Scientist: This site on heat shock protein 15 mixes exposed leucines and aromatic rings with lysines, arginines and aspartates. How does a nanobody cover the greasy patches without burying charges that have no partner?

The target sequence is: MRIDKYLWCVRYYKTRNIATEACKKGHIRINGEAAKASKEVFPQDKIQIRKDQITYEIVVNDLPESRVGAKLVDLYRTDNTPPEAFEQAQAQQQAQEYYRKKGEGRPTKKDRRELEQFLENE

The starting nanobody is: ELQLVESGGGLVQAGGSLTVSCAASGFTFSDYDMHWSRQAPGKERELVATILDDGKAYYADTVKGRFTISRDNAKNTLYLQMNSLKPEDTAMYYCARREPGPFGPMYWGQGTQVTVSG

In silico complex, binder last:
């Protein structure tokens, strides 16, 4: 099965074309090497998926025949993403929302200090 | 705080049976799908079984017919009954909970060792 189809089947991307584009942008690695969209995947392959400020780390359990329901995705892949990856993405998202709420310009040194204090107090 | 504590691991002979359990605290246990995973020496961690919040259970092909996942929501406890054990089932067994949705963080305990001899 092609990596772009697999990633669509296990719901990392809404369409196969979006998965193909992610491969072209270098967001997908198989066993440590950047993957073309046509690269085949096999059970026990390690896949890195850079998406939404998270680098997911998954292992292929089995190859689905078609796109699977959200509650069944875990049957086809094991998600070994370190919890730290989610914490880093959450902190970065909170920083982006902090600057977006201020609304107007580049962050200053003061803004960065206020953000760091805000994140520490969360 | 979220805590998942596995217990009940040990040494068992091939063909034997063992039940491992997981005590959960720090969250509303009945609201979450729960999982058992395992990691054999030299291999990646793999999913073994899943039980949804409504009690539906799903299994990896390698354990279907031999393993039974169950939950006791009144005791906040997850179980894995393992029958017809094989040496290939030797692994550290982890209880796990995911945040809602298939892509949220997975939290697991420290694991309990199951060793199948013979």
């Amino acid at each position: 099965m092609r990596i772009d189809k697999y990633l669509w089947c296990v719901r990392y991307y809404k369409t196969r074309n979006i998965a193909t584009e992610a491969c072209k942008k270098g967001h997908i690695r198989i066993n440590g090497e950047a993957a073309k969209a046509s690269k085949e995947v096999f059970p026990q392959d390690k896949i890195q998926i850079r998406k939404d400020q998270i680098t997911y780390e998954i292992v292929v359990n089995d190859l689905p025949e078609s796109r699977v329901g959200a509650k069944l995705v875990d049957l086809y892949r094991t998600d070994n993403t370190p919890p730290e990856a989610f914490e880093q993405a959450q902190a970065q998202q909170q920083a982006q929302e902090y600057y977006r709420k201020k609304g107007e310009g580049r962050p200053t040194k003061k803004d960065r200090r206020e953000l760091e204090q805000f994140l520490e107090n969360e | 705080e979220l805590q998942l504590v596995e217990s009940g691991g040990g040494l068992v002979q091939a063909g034997g049976s063992l039940t491992v359990s997981c005590a959960a605290s720090g969250f509303t246990f009945s609201d979450y799908d729960m999982h058992w995973s395992r990691q054999a020496p030299g291999k990646e961690r793999e999913l073994v079984a899943t039980i949804l919040d409504d009690g539906k259970a799903y299994y990896a092909d390698t354990v279907k017919g031999r393993f039974t996942i169950s939950r006791d929501n009144a005791k906040n406890t997850l179980y894995l009954q393992m029958n017809s054990l094989k040496p290939e089932d030797t692994a550290m067994y982890y209880c796990a909970r995911r945040e809602p949705g298939p892509f949220g963080p997975m939290y697991w305990g420290q694991g309990t060792q199951v060793t199948v001899s013979g």

Colleague: Every structure and binding outcome here comes from a prediction model, with nothing measured. Numbering runs sequentially along each chain. The binder's Asp33 in CDR1 pairs with target Lys71, its Tyr58 in CDR2 covers two leucines, and CDR3 meets aromatic and charged residues. Framework Glu44 and Leu47 also touch the target.

Scientist: Call the best design so far the parent. Is a candidate with Pro102→Gln and Phe103→Lys, both in CDR3, likely to gain or lose affinity?

Colleague: Likely to lose it. In the parent, Pro102 rests on target Ala70 and Val73 and hydrogen-bonds through its backbone to Arg77, while Phe103 lies against target Arg11, Tyr12 and Tyr56. The candidate cannot be placed reliably. Flexible polar chains may be poor substitutes for these rings, though neither swap is isolated.

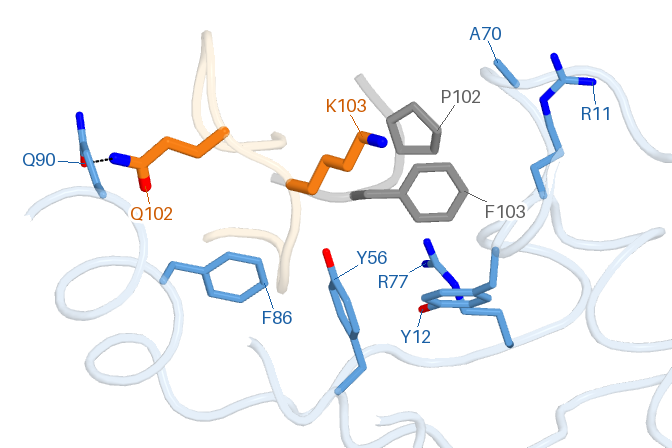
Pro102→Gln and Phe103→Lys near target Arg11, Tyr12, Tyr56 and Ala70, with old side chains gray, new ones orange and target residues blue. Dashes in these pictures mark polar contacts in a single prediction; the discussion ignores those that don't recur across predictions.

Scientist: Is binding worse or better with Gly104→Gln and Met106→Thr, further along CDR3?

Colleague: Better, by prediction, so both carry forward. Position 104 only grazes target Asp79 and Phe86 before and after, and 106 is similarly peripheral. Elsewhere, binder Glu44 gains a hydrogen bond to target Asn80 and binder Pro100 settles on Ala70, while binder Arg98 loses its salt bridge to Asp79. The benefit may be indirect, since the local contacts don't explain it.

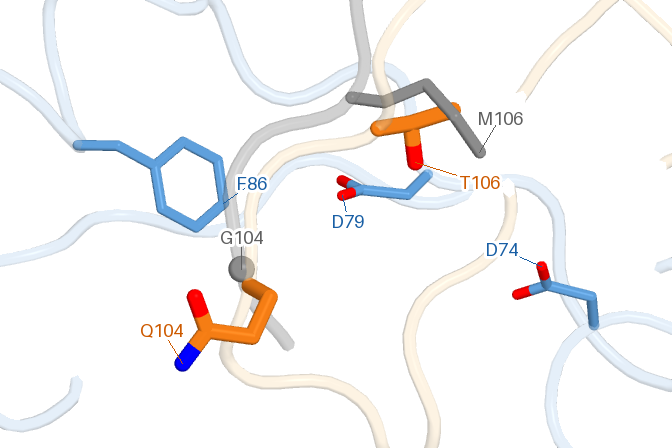
Gly104→Gln and Met106→Thr beside target Asp74, Asp79 and Phe86.

Scientist: Does this new parent bind better with Tyr58→Asp in CDR2?

Colleague: No, it is predicted to bind far worse. The tyrosine covers target Leu72 and Leu75, and with aspartate no dependable pose emerges. A short, charged group probably cannot shield those leucines from water.

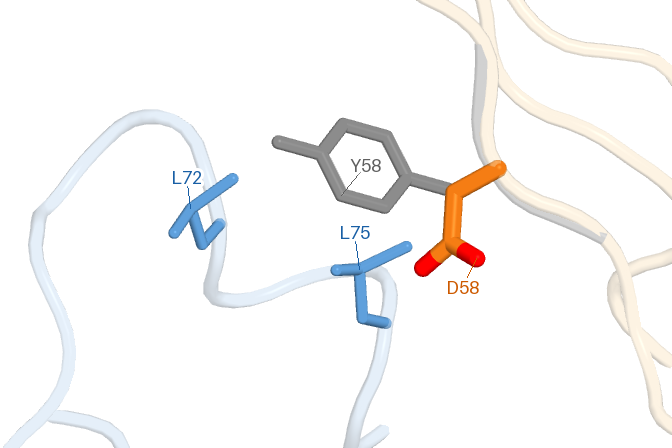
Tyr58→Asp overlaid on the parent's pose, with target Leu72 and Leu75.

Scientist: With Asp33→Tyr in CDR1 and Pro100→Ala in CDR3, would you call the binder stronger or weaker?

Colleague: Much weaker, as modelled. The parent's Asp33 forms a salt bridge with target Lys71, and its Pro100 sits on Ala70. The candidate's placement is uncertain, and this pair alone cannot tell us whether the lost charge or the lost ring matters.

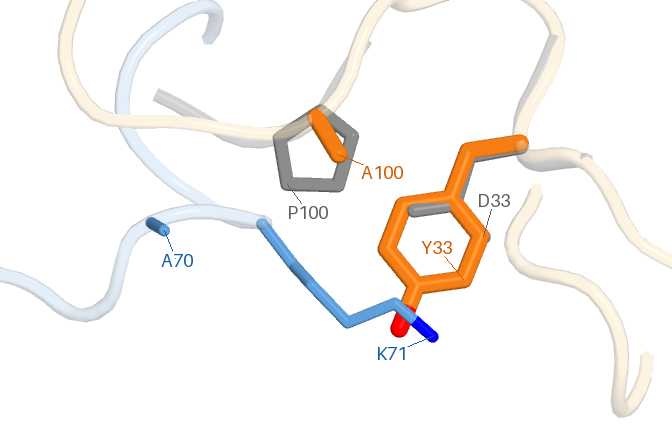
Asp33→Tyr and Pro100→Ala on the parent's pose, with target Ala70 and Lys71.

Scientist: Could Pro105→Met and Thr106→Asn give CDR3 a tighter hold?

Colleague: No, the expected hold is far looser. Pro105 lies against target Phe86, whereas Thr106 just brushes target Asp79. No convincing complex remains. Proline both restrains a loop and fits well against an aromatic face, so its loss is a plausible cause, but asparagine could contribute.

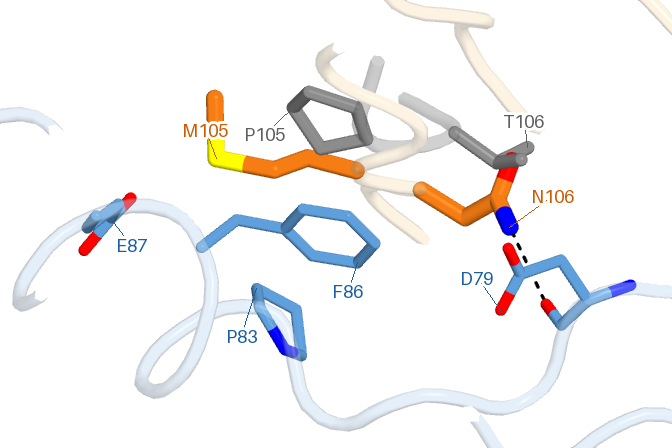
Pro105→Met and Thr106→Asn near target Asp79, Pro83 and Phe86.

Scientist: Assess Phe103→Tyr with Gln104→Gly. Does affinity rise or fall?

Colleague: It is predicted to fall. Phe103 contacts target Tyr12, Lys51 and Tyr56. Tyrosine trades Lys51 for Arg11 and hydrogen-bonds to the target backbone at Arg11 and Tyr12. Meanwhile, binder Pro100 and Gly101 lose their contacts with target Ala70. New hydrogen bonds need not bring a net gain, although restoring glycine at 104 may share the blame.

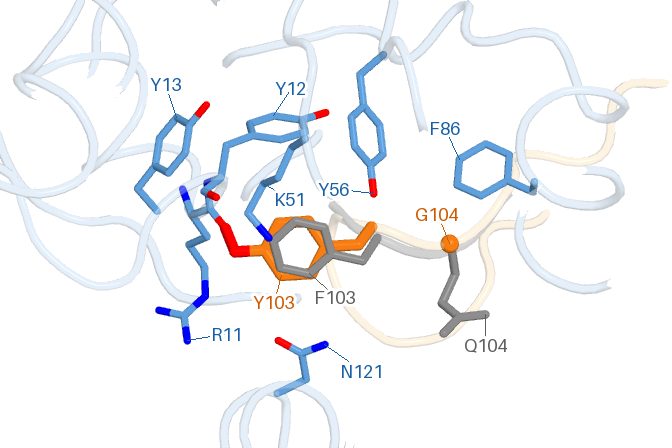
Phe103→Tyr and Gln104→Gly among target Arg11, Tyr12, Lys51, Tyr56 and Phe86.

Scientist: Is binding worse or better with Gly101→Pro in CDR3?

Colleague: Far worse in the prediction. Gly101 makes a backbone-to-backbone hydrogen bond with target Ala70, and the proline candidate has no trustworthy pose. Proline lacks an amide hydrogen and allows few backbone angles, either of which could disrupt that close approach.

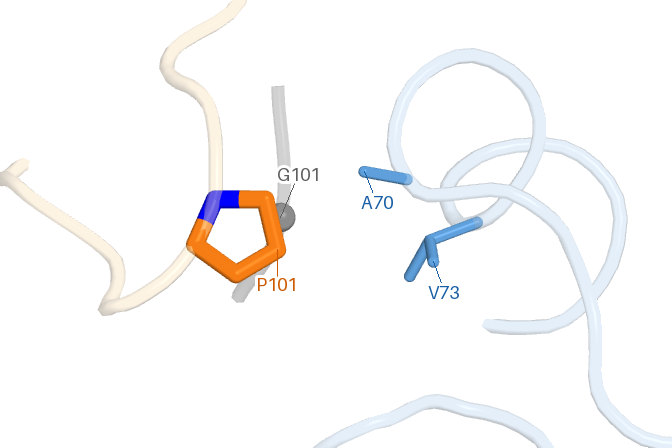
Gly101→Pro beside target Ala70 and Val73.

Scientist: Does the nanobody bind better with Phe103→Trp?

Colleague: No, computed binding is much worse. Phenylalanine fits among target Tyr12, Lys51 and Tyr56. Tryptophan is aromatic too, but may be too bulky there. Without a reliable pose, that remains an inference.

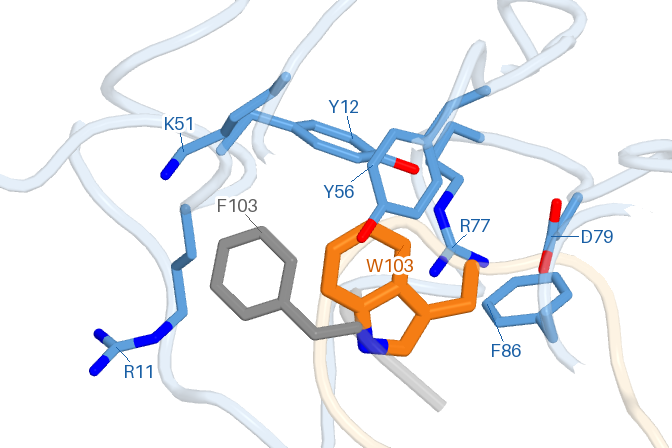
Phe103→Trp laid onto the parent's pose, with target Tyr12, Lys51 and Tyr56.

Scientist: Would His35→Lys in CDR1, together with Pro100→Leu, make a stronger or weaker binder?

Colleague: A far weaker one is predicted. His35 only skims target Asp74, and Pro100 rests on target Ala70. Lysine might in principle pair with the aspartate, but no credible complex supports that. Removing proline may also loosen the loop, and the effects can't be separated.

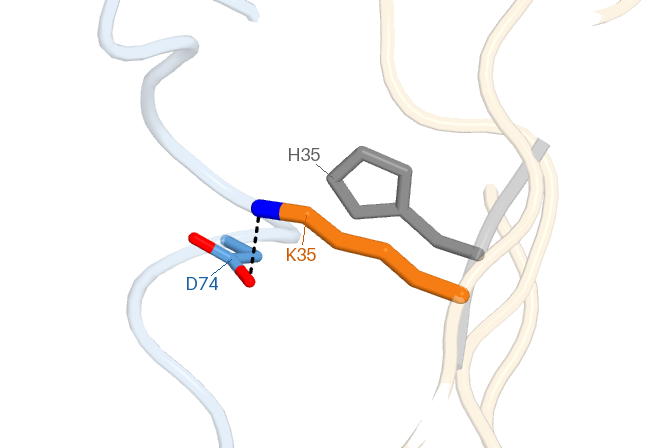
His35→Lys next to target Asp74.

Scientist: Could Pro105→Trp and Thr106→Arg tighten the hold?

Colleague: No, the modelled hold is much looser. The swaps replace the proline on target Phe86 and the threonine near target Asp79, and the binder's position becomes uncertain. An aromatic ring and a positive charge sound complementary to those partners, but perhaps two large side chains don't fit.

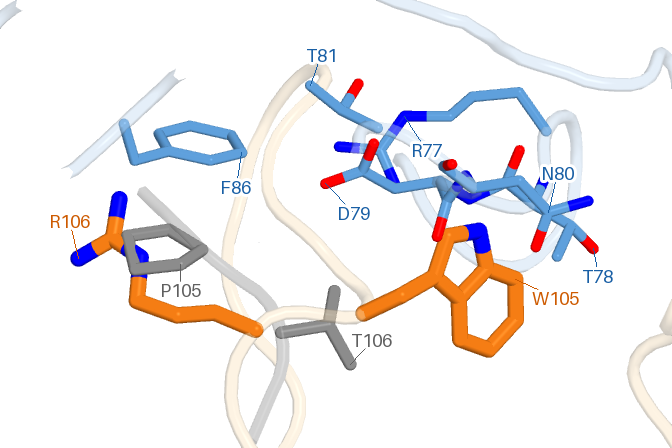
Pro105→Trp and Thr106→Arg on the parent's pose, near target Arg77, Asp79 and Phe86.

Scientist: Is Asp33→Tyr alone likely to gain or lose affinity?

Colleague: Likely to gain a great deal, and this becomes the parent. Target Lys71 loses its salt bridges to binder Asp33 and Asp53, and instead nestles against binder Tyr33 and Leu52. Lysine has a long hydrocarbon stem, and covering it may be worth more than exposed ion pairs. Binder Pro105 also reaches target Pro83. The earlier Tyr33 candidate differs only by Pro100→Ala, which implicates that swap in its poor showing.

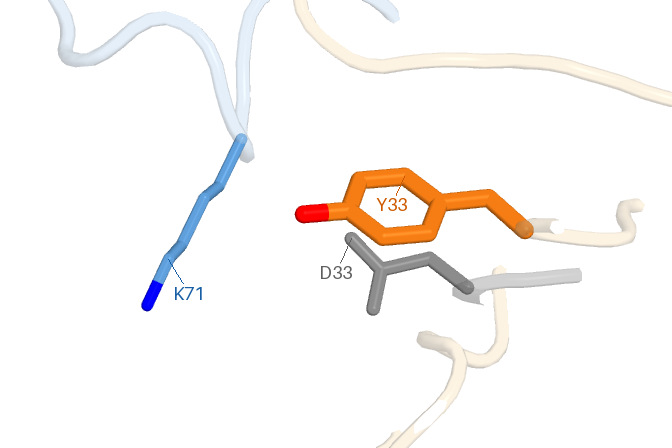
Asp33→Tyr beside target Lys71.

Scientist: From that parent, is binding worse or better with Gly101→Trp?

Colleague: Much worse, the model suggests. The backbone bond to target Ala70 disappears and the binder shifts. Tryptophan hydrogen-bonds to target Tyr99 and touches Pro107, Arg112 and Leu115, while binder Pro100 and Pro102 lose their former packing. The new contacts apparently don't repay displacing the loop.

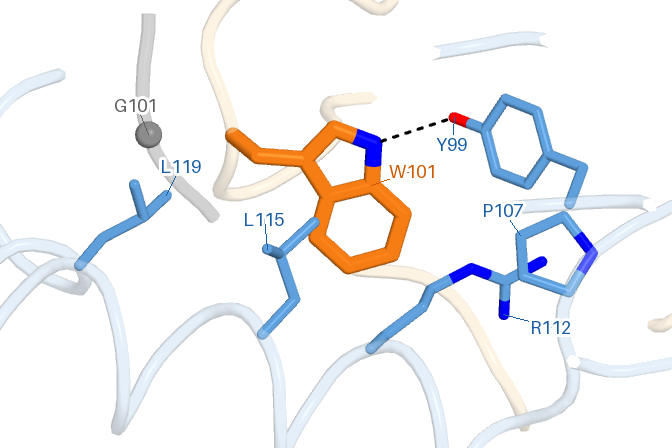
Gly101→Trp with the parent laid onto the new pose, near target Tyr99, Pro107, Arg112 and Leu115.

Scientist: Does it bind better with Phe103→Leu?

Colleague: No, far worse by prediction. The ring against target Tyr12, Lys51 and Tyr56 is gone, and no clear binding mode remains. Taken with tryptophan, this suggests that the spot needs a flat ring of a particular size, beyond mere greasiness.

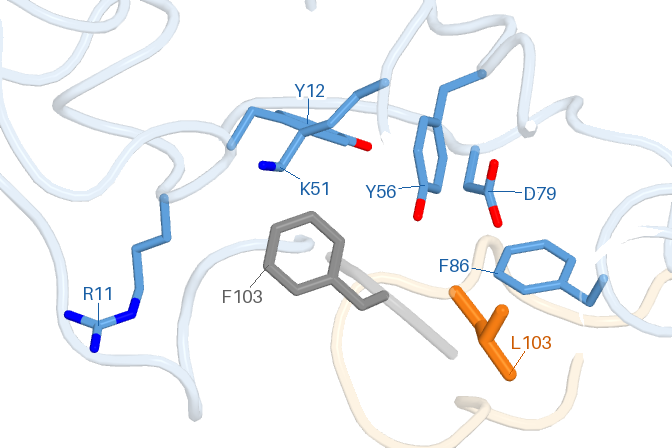
Phe103→Leu overlaid on the parent's pose, with target Tyr12, Lys51 and Tyr56.

Scientist: With Gly101→Leu and Pro102→Ala, would you call it stronger or weaker?

Colleague: I'd expect it to be far weaker. In the parent, Gly101 bonds to target Ala70, and Pro102 now lies on target Arg11 and Tyr12. The candidate cannot be positioned with confidence. Adding bulk at one position and removing rigidity at the next probably spoils the turn.

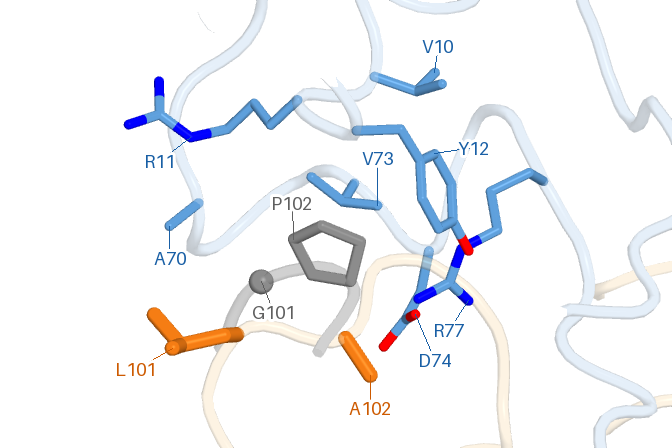
Gly101→Leu and Pro102→Ala on the parent's pose, with target Arg11, Tyr12 and Ala70.

Scientist: Could Tyr33→Asp with Pro102→Leu give a tighter hold?

Colleague: No, a much looser one is predicted. Aspartate regains the salt bridge to target Lys71, but binder Leu52 leaves that lysine. Leu102 keeps target Arg11 and exchanges Tyr12 for Ala70 and Val73, while binder Pro100 and Gly101 lose Ala70. Undoing the tyrosine could explain much of this, so leucine's own effect is unclear.

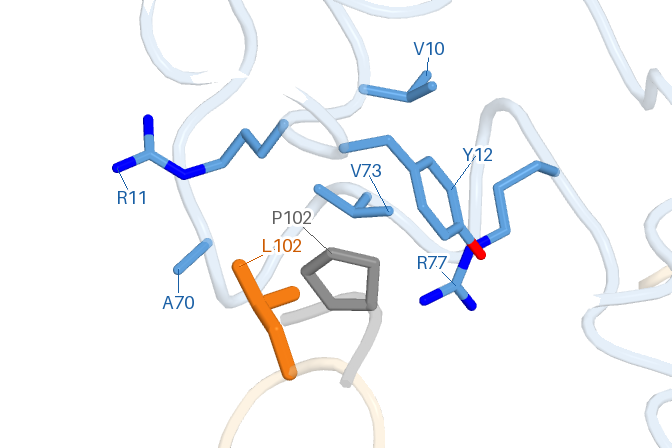
Pro102→Leu among target Arg11, Tyr12, Ala70 and Val73.

Scientist: Is Arg98→Lys, early in CDR3, likely to gain or lose affinity?

Colleague: Likely to lose it. Both side chains touch target Asp74 and sit near the like-charged target Arg77, but only arginine makes the salt bridge to Asp74. Its longer reach and forked tip probably matter as well as its charge.

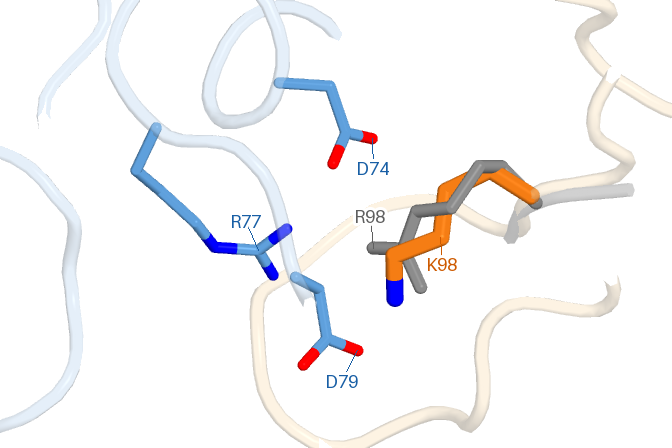
Arg98→Lys near target Asp74, Arg77 and Asp79.

Scientist: Is binding worse or better with Tyr33→Gln and Pro105→Phe?

Colleague: Far worse, as computed. Gln33 still lies against target Lys71 and adds a hydrogen bond to its backbone, while Phe105 keeps target Phe86 but loses Pro83. The binder shifts, and its Pro100 and Gly101 come off target Ala70. Either swap could drive that.

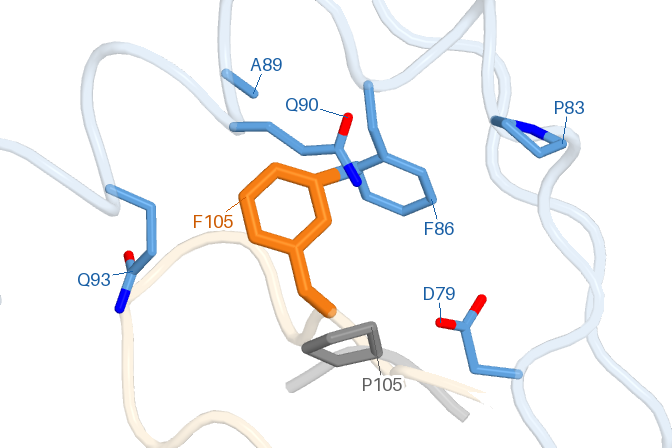
Pro105→Phe near target Pro83, Phe86 and Gln90.

Scientist: Which design comes out best overall?

Colleague: The one carrying Asp33→Tyr, Gly104→Gln and Met106→Thr. It is predicted to bind far better than the start, with a confidently modelled interface in which its Thr106 hydrogen-bonds to target Asp79.

Its sequence is: ELQLVESGGGLVQAGGSLTVSCAASGFTFSDYYMHWSRQAPGKERELVATILDDGKAYYADTVKGRFTISRDNAKNTLYLQMNSLKPEDTAMYYCARREPGPFQPTYWGQGTQVTVSG

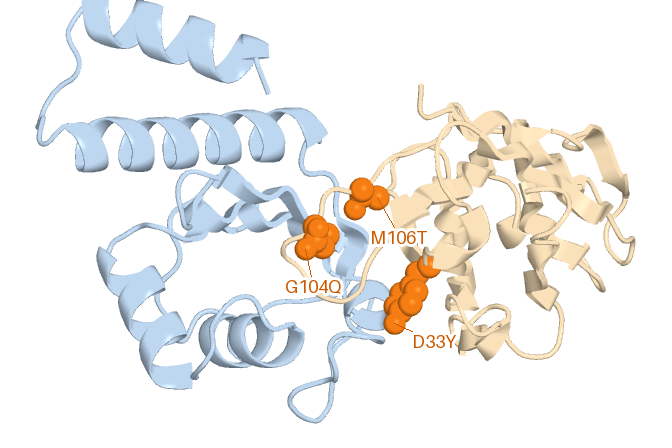
The whole final complex, with the target pale blue, the binder pale orange, and binder Tyr33, Gln104 and Thr106 as orange spheres.

Scientist: So what does this target want from a binder?

Colleague: The predictions favor well-fitted rings on its nonpolar surfaces: binder Tyr33 against target Lys71, Tyr58 over Leu72 and Leu75, and Phe103 among Tyr12, Lys51 and Tyr56. They also favor arginine at 98 to pair with target Asp74, and a CDR3 turn whose Pro100 and Gly101 meet target Ala70. Binder Pro102, Gln104, Pro105 and Thr106 are worth keeping, though that evidence comes from paired swaps. Avoid a side chain at 101, an acid at 58, a larger or nonaromatic replacement at 103, and new contacts that come at the price of pulling the loop off target Ala70.